The target is RNA polymerase sigma-70 factor from Prevotellaceae, possibly a single domain of it.

Target sequence: MTLSEYRLYFRQFYPSLLLYATRLLVHGDMEDVVQDAFVDLWHRRNAMDDAAHIKSFLYRAVYTKSLNVIKHRNVVSGYAAECSTLEAMRLAYYDPGSNQVDMDLENQELREKIDAAIDELPDKRRQIFRMSYLHGMSNKDIAQVMDISVRTVEAQLYKALRFLRHRLERLVLLLVLMFVYG

Starting minibinder sequence: MRRRRRSSRRQAQNYLAPFARLAYIMFDRKDAIPLVPKFLELFKKFEENGGTPREFASEMAKLFAEALSSQ

Here is the predicted structure of the unmutated complex.
Amino acid sequence: MTLSEYRLYFRQFYPSLLLYATRLLVHGDMEDVVQDAFVDLWHRRNAMDDAAHIKSFLYRAVYTKSLNVIKHRNVVSGYAAECSTLEAMRLAYYDPGSNQVDMDLENQELREKIDAAIDELPDKRRQIFRMSYLHGMSNKDIAQVMDISVRTVEAQLYKALRFLRHRLERLVLLLVLMFVYG
Amino acid sequence: MRRRRRSSRRQAQNYLAPFARLAYIMFDRKDAIPLVPKFLELFKKFEENGGTPREFASEMAKLFAEALSSQ
Repeated sequence: MTLSEYRLYFRQFYPSLLLYATRLLVHGDMEDVVQDAFVDLWHRRNAMDDAAHIKSFLYRAVYTKSLNVIKHRNVVSGYAAECSTLEAMRLAYYDPGSNQVDMDLENQELREKIDAAIDELPDKRRQIFRMSYLHGMSNKDIAQVMDISVRTVEAQLYKALRFLRHRLERLVLLLVLMFVYG
Repeated sequence: MRRRRRSSRRQAQNYLAPFARLAYIMFDRKDAIPLVPKFLELFKKFEENGGTPREFASEMAKLFAEALSSQ
């Protein structure tokens, strides 16, 4: 990716990424998070040659950096212990152990099967599911970010959960047989 | 000091996220929310009492299966 191409991607995606970060953060840091995501893109520019992959990379980078900001704020604020526990578990999902070599094969297969099931969702439904279940966004905020009705968000989440529950029910059975009876 | 103990703790800790993810998917939110603190308490007991990551994952799977049967 050339500097000219990088500047075009910046102009194309910066406004929507800033809006996305604003929905996650509410107070400050939105511009820093988006700028840091574009710095990350520049460092990986020679591995990035598809516009769809670049868009997905930028949204994920903004998401991950925004969660780090939220994690820091929650530690400082001391707000609701139950909320902090839930957010810690969501952050642990995006920060698997720093050394994947130490992860046993059974855990790696478990994570891969869960992620593969989520990846089988249609693109829009998958984004909405992740915003709700991984990022803790309200249906109202998801509706605004995706430019759709709250009713559409609710329908998409229902369909996502119905699919995932059916898709993962064999994994749950195997998990019980392997770890409890095996 | 035994490096196997540090690696064992990290491997056990790495099971928390996928089980929490499964709980949020497989259960209604009202049933999933109380389950996740129970996973964290099992991990605290694992840290105190020791054991293998497989034994810890087995205890988590038992708790998950009990929650499924009470649905």

All structures and outcomes described here are model predictions, and none was measured experimentally.

## Design 1: P18T and A20S

Both edits fell in the binder's first helix, where P18 lay against target L110 and R111, and A20 against target M89. The pair was predicted to stabilize the complex and became the current lead.

T18 still touched L110 and added a hydrogen bond to target N107, while S20 only grazed M89. Threonine offers a hydroxyl and restores the backbone NH that proline lacks, which may have helped, but neither edit was tested alone.

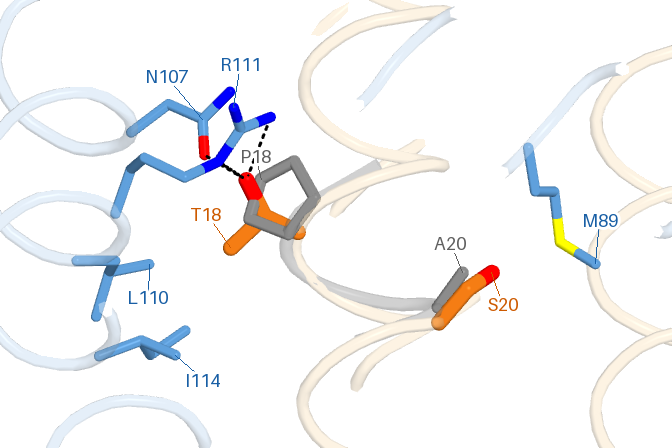
P18T and A20S near target M89, N107, L110 and R111, with old side chains gray, new ones orange and target residues blue. In every panel, a dashed line is a polar contact in that particular model; the text goes by what most predictions agree on, which may be fewer bonds.

## Design 2: F19M

Binder F19, in the first helix, rested against target L175 and F179. With methionine there, the modelled interaction got weaker. M19 reached L175 but not F179, suggesting that a flexible chain covered this hydrophobic patch less well than a broad ring.

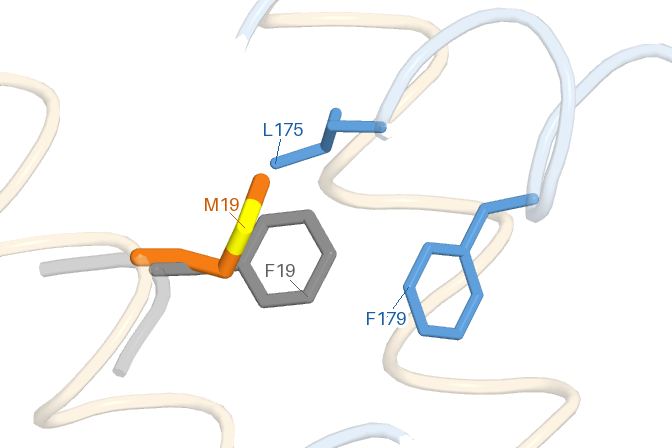
F19M beside target L175 and F179.

## Design 3: F19K

The same ring, in contact with target L175 and F179, was next exchanged for lysine. The predicted effect was strongly negative, and the binder could not be placed reliably. Burying a charge among nonpolar side chains is costly, which could explain why lysine fared worse than methionine.

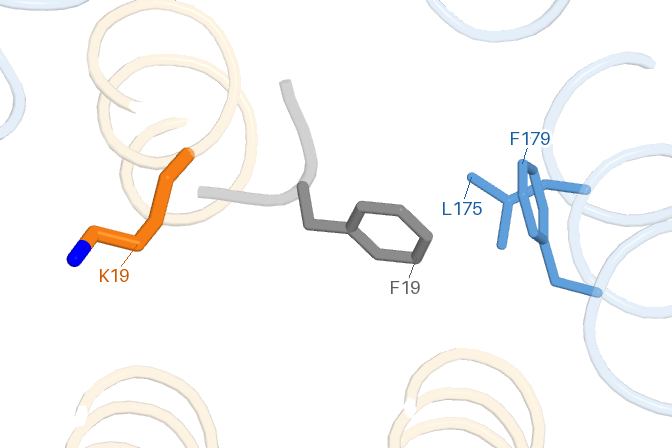
F19K overlaid on the earlier pose, with target L175 and F179.

## Design 4: Y15N

Y15, in the binder's first helix, hydrogen-bonded to target D104 and leaned on D104, N107 and F179. Asparagine was predicted to destabilize the complex severely, leaving no dependable binding position. It can form hydrogen bonds, but was probably too short to span the polar and aromatic partners that tyrosine joined.

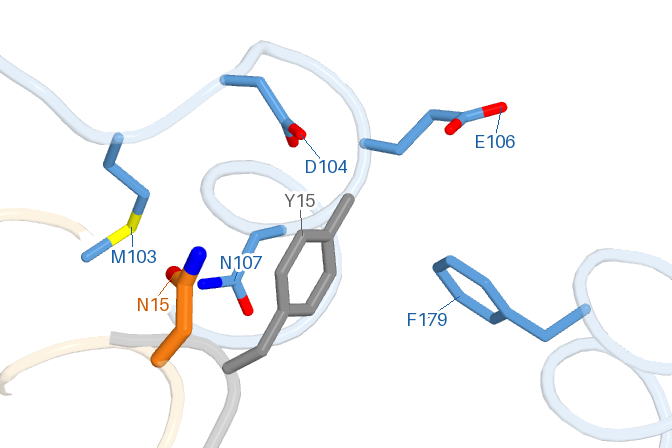
Y15N overlaid on the earlier pose, near target D104, N107 and F179.

## Design 5: L22Y and R54Y

Binder L22, in the first helix, touched target I114. R54, in the third, formed a salt bridge with target E106, hydrogen-bonded to the M178 backbone and lay against F179. After both became tyrosine, the modelled interaction got much weaker.

Y22 touched target L110, I114, V172 and L175 and hydrogen-bonded to the L110 backbone, while Y54 kept the M178 and F179 contacts but lost the salt bridge. Crowding at 22 or the missing charge at 54 could have been responsible. Extra contacts need not mean a better fit.

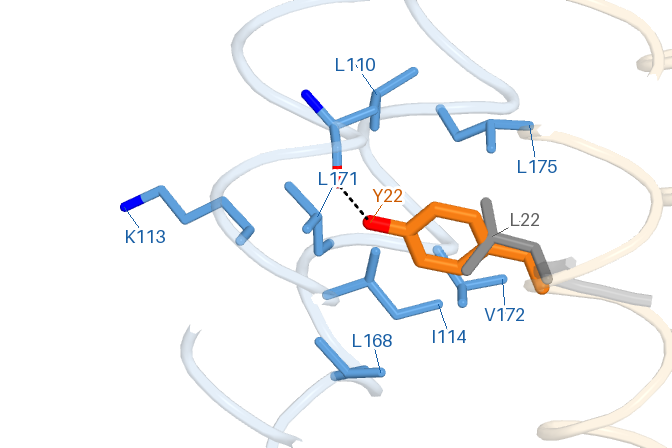
L22Y among target L110, I114, V172 and L175.

## Design 6: L40I

In the binder's second helix, L40 had no consistent contact with the target. Isoleucine left the predicted interaction essentially unchanged, and the current lead stayed. I40 merely brushed target T85, as might be expected of a conservative swap at the edge of the interface.

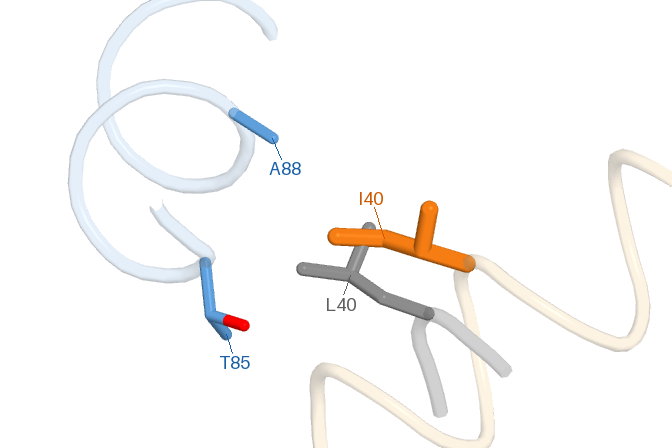
L40I near target T85 and A88.

## Design 7: F64D

F64, in the binder's third helix, sat against target V172. Aspartate had a strongly negative predicted effect, and the model could not settle on a bound arrangement. Trading a large hydrophobic ring for a small charge likely spoiled this contact, and perhaps the binder's own core too.

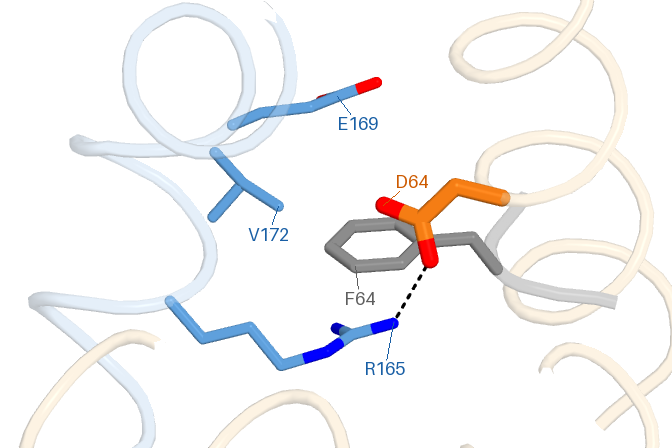
F64D overlaid on the earlier pose, near target R165, E169 and V172.

## Design 8: F19M and R29K

Binder F19 contacted target L175 and F179, while R29, in the second helix, hydrogen-bonded to the side chain and backbone of target S132. Together, the edits were predicted to destabilize the complex.

M19 again missed F179, and K29 found no lasting partner. Since F19M alone had given a similar setback, the loss could not be pinned on R29K.

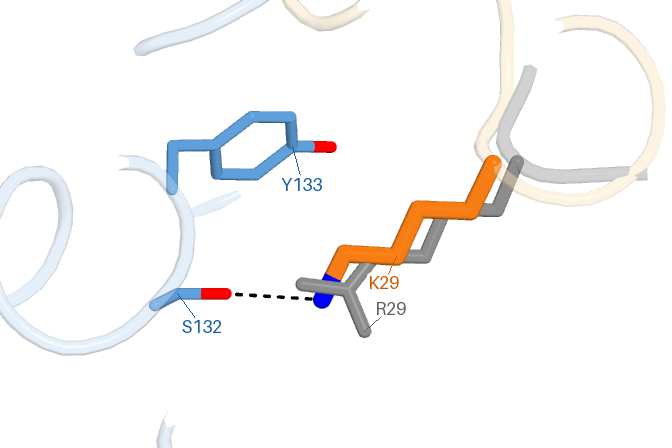
R29K near target S132 and Y133.

## Design 9: F27L

F27, in the loop after the binder's first helix, hydrogen-bonded through its backbone to target R165. The modelled interaction got stronger with leucine, and this design became the current lead, carrying P18T, A20S and F27L.

L27 kept the same bond, so its own contacts did not explain the gain. Elsewhere, binder V36 reached target L86, and binder R21 no longer sat near the like charge of target R111, though it also lost touch with I114. The smaller side chain may have let the binder settle differently.

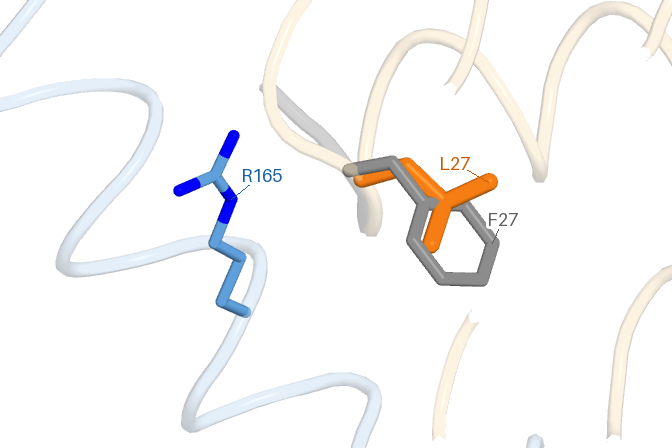
F27L beside target R165.

## Design 10: S58E

Binder S58, in the third helix, hydrogen-bonded to the backbone of target F179. The predicted effect of glutamate was negative. E58 lay against F179 without that bond, plausibly because its carboxylate, unlike a hydroxyl, cannot donate a hydrogen to a backbone carbonyl.

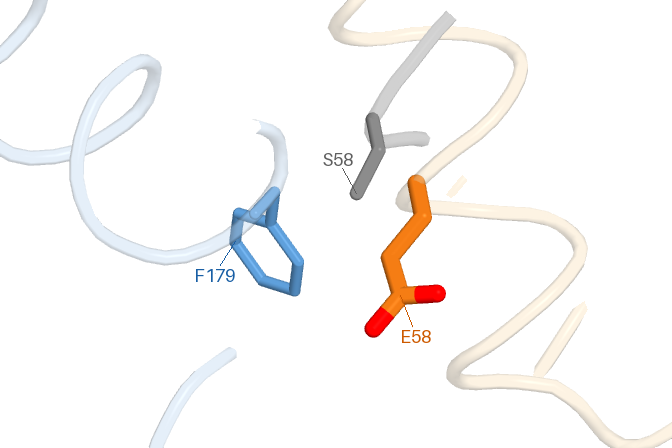
S58E beside target F179.

## Design 11: R54T

Binder R54 still paired with target E106, hydrogen-bonded to the M178 backbone and touched F179. Threonine was predicted to destabilize the complex.

T54 retained only the F179 contact, and binder N14 lost its backbone hydrogen bonds to target N107 and R111. Both replacements tried at 54 gave up the salt bridge, suggesting that arginine's reach and charge helped anchor this region.

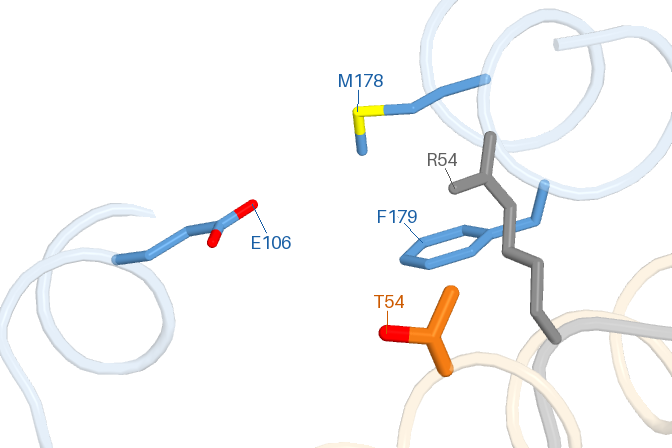
R54T near target E106, M178 and F179.

## Design 12: L27N

The binder's loop residue L27 contacted target R165 through a backbone hydrogen bond. Asparagine made no appreciable difference to the modelled interaction and was not carried forward.

N27 had no persistent target contact, but neighboring binder D28 gained a backbone bond to R165, perhaps compensating. Position 27 apparently did not need a hydrophobic side chain.

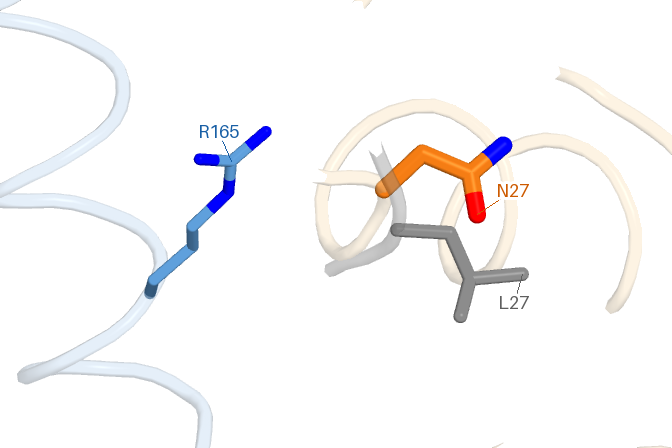
L27N beside target R165.

## Design 13: A61T

A61, in the binder's third helix, only skimmed target L175, F179 and V180. Threonine was predicted to stabilize the complex, and A61T joined the earlier three edits in the current lead.

T61 nestled against target L175, V176 and V180, probably filling space that alanine had left open. Elsewhere, binder Q11 gained a hydrogen bond to target D104, and binder L22 reached target L171.

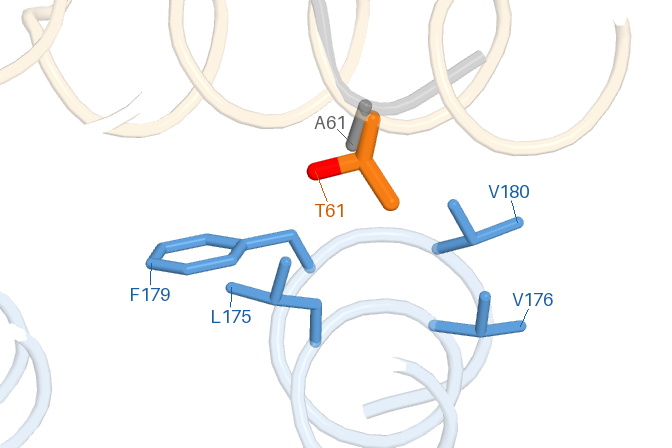
A61T among target L175, V176, F179 and V180.

## Design 14: S7R and Y24R

In the binder's first helix, S7 grazed target D102, while Y24 touched target L86, R90 and Y133 and hydrogen-bonded to R90. With arginine at both positions, the modelled interaction got far weaker, and no trustworthy placement emerged.

Losing the ring and putting a positive charge near R90 is a plausible cause, although S7R may have contributed.

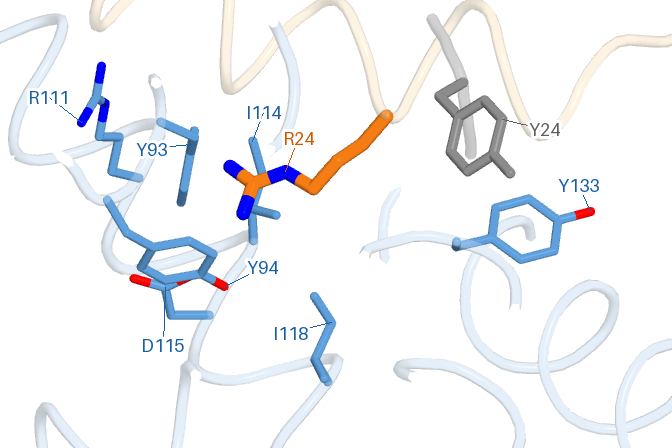
Y24R overlaid on the earlier pose, with target Y93, Y94, R111 and Y133.

## Design 15: N14Q and A17L

Binder N14, in the first helix, touched target M103 and made backbone hydrogen bonds to N107 and R111. One turn along, A17 sat against target A92 and Y93. The predicted effect of the pair was neutral, so the current lead stood.

Q14 added contact with target S98 and another hydrogen bond to R111, and L17 reached M89. Binder Q11, L22 and Y24 lost contacts, however, which may have offset those gains.

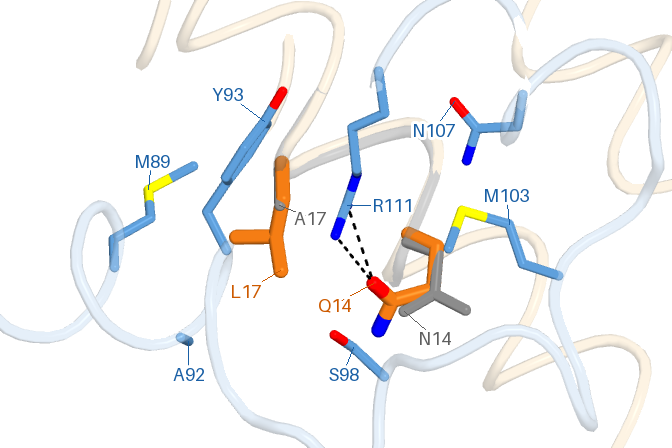
N14Q and A17L near target M89, A92, Y93, S98, M103 and R111.

## Design 16: N14Q

Here N14, with its contact to target M103 and backbone bonds to N107 and R111, was edited alone. The modelled interaction again held level, and the edit was not kept.

Q14 reached target S98 and preserved the backbone bonds, which likely depended little on the side chain. Comparison with the previous design suggested that A17L had been roughly neutral too.

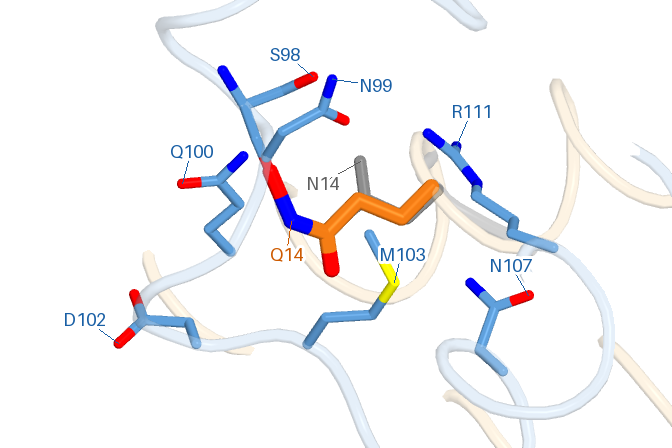
N14Q near target S98, M103, N107 and R111.

## Design 17: L22Y and R29F

Binder L22 lay against target I114 and L171, whereas R29 by now had no regular target partner. These edits were predicted to destabilize the complex sharply, and the binder's position became uncertain.

Both designs containing L22Y fared very poorly, hinting that tyrosine was too bulky there. Each included a second edit, so this remained an inference.

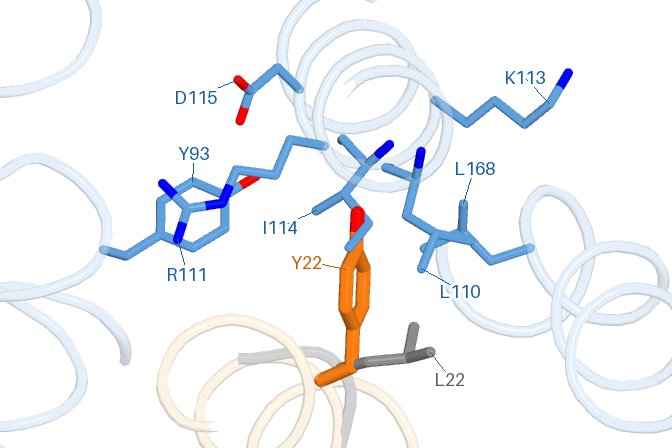
L22Y overlaid on the earlier pose, near target L110, I114 and L168.

## What the predictions favor

The best overall was design 13, combining P18T, A20S, F27L and A61T. Its modelled interaction was much stronger than the starting design's, and its interface was predicted with confidence.

Final sequence: MRRRRRSSRRQAQNYLATFSRLAYIMLDRKDAIPLVPKFLELFKKFEENGGTPREFASEMTKLFAEALSSQ

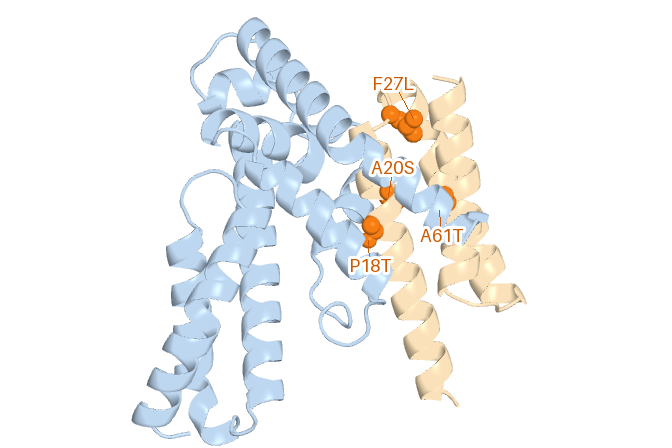
The final complex, with the target pale blue, the binder pale orange and the changed side chains as orange spheres.

The predictions favor nonpolar cover for the target helix bearing V172, L175, V176, F179 and V180. On the binder, that means phenylalanine at 19 and 64 and a compact threonine at 61. Leucine at 22 and tyrosine at 24 appear worth keeping, though both were edited only in pairs. Binder I25 and M26 lay against target L168 and its neighbors, and D28 paired with R165, but these went untested.

Around that hydrophobic center, the predictions favor well-matched polar groups: binder Y15 for target D104, R54 for E106, S58 for the F179 backbone, and possibly T18 for N107 and R111. Binder positions 14, 17, 27 and 40 tolerated the alternatives tried. The changes to avoid are charges at 19 or 64, a short side chain at 15, glutamate at 58, loss of the arginine at 54 and, less certainly, extra bulk at 22 or a positive charge at 24.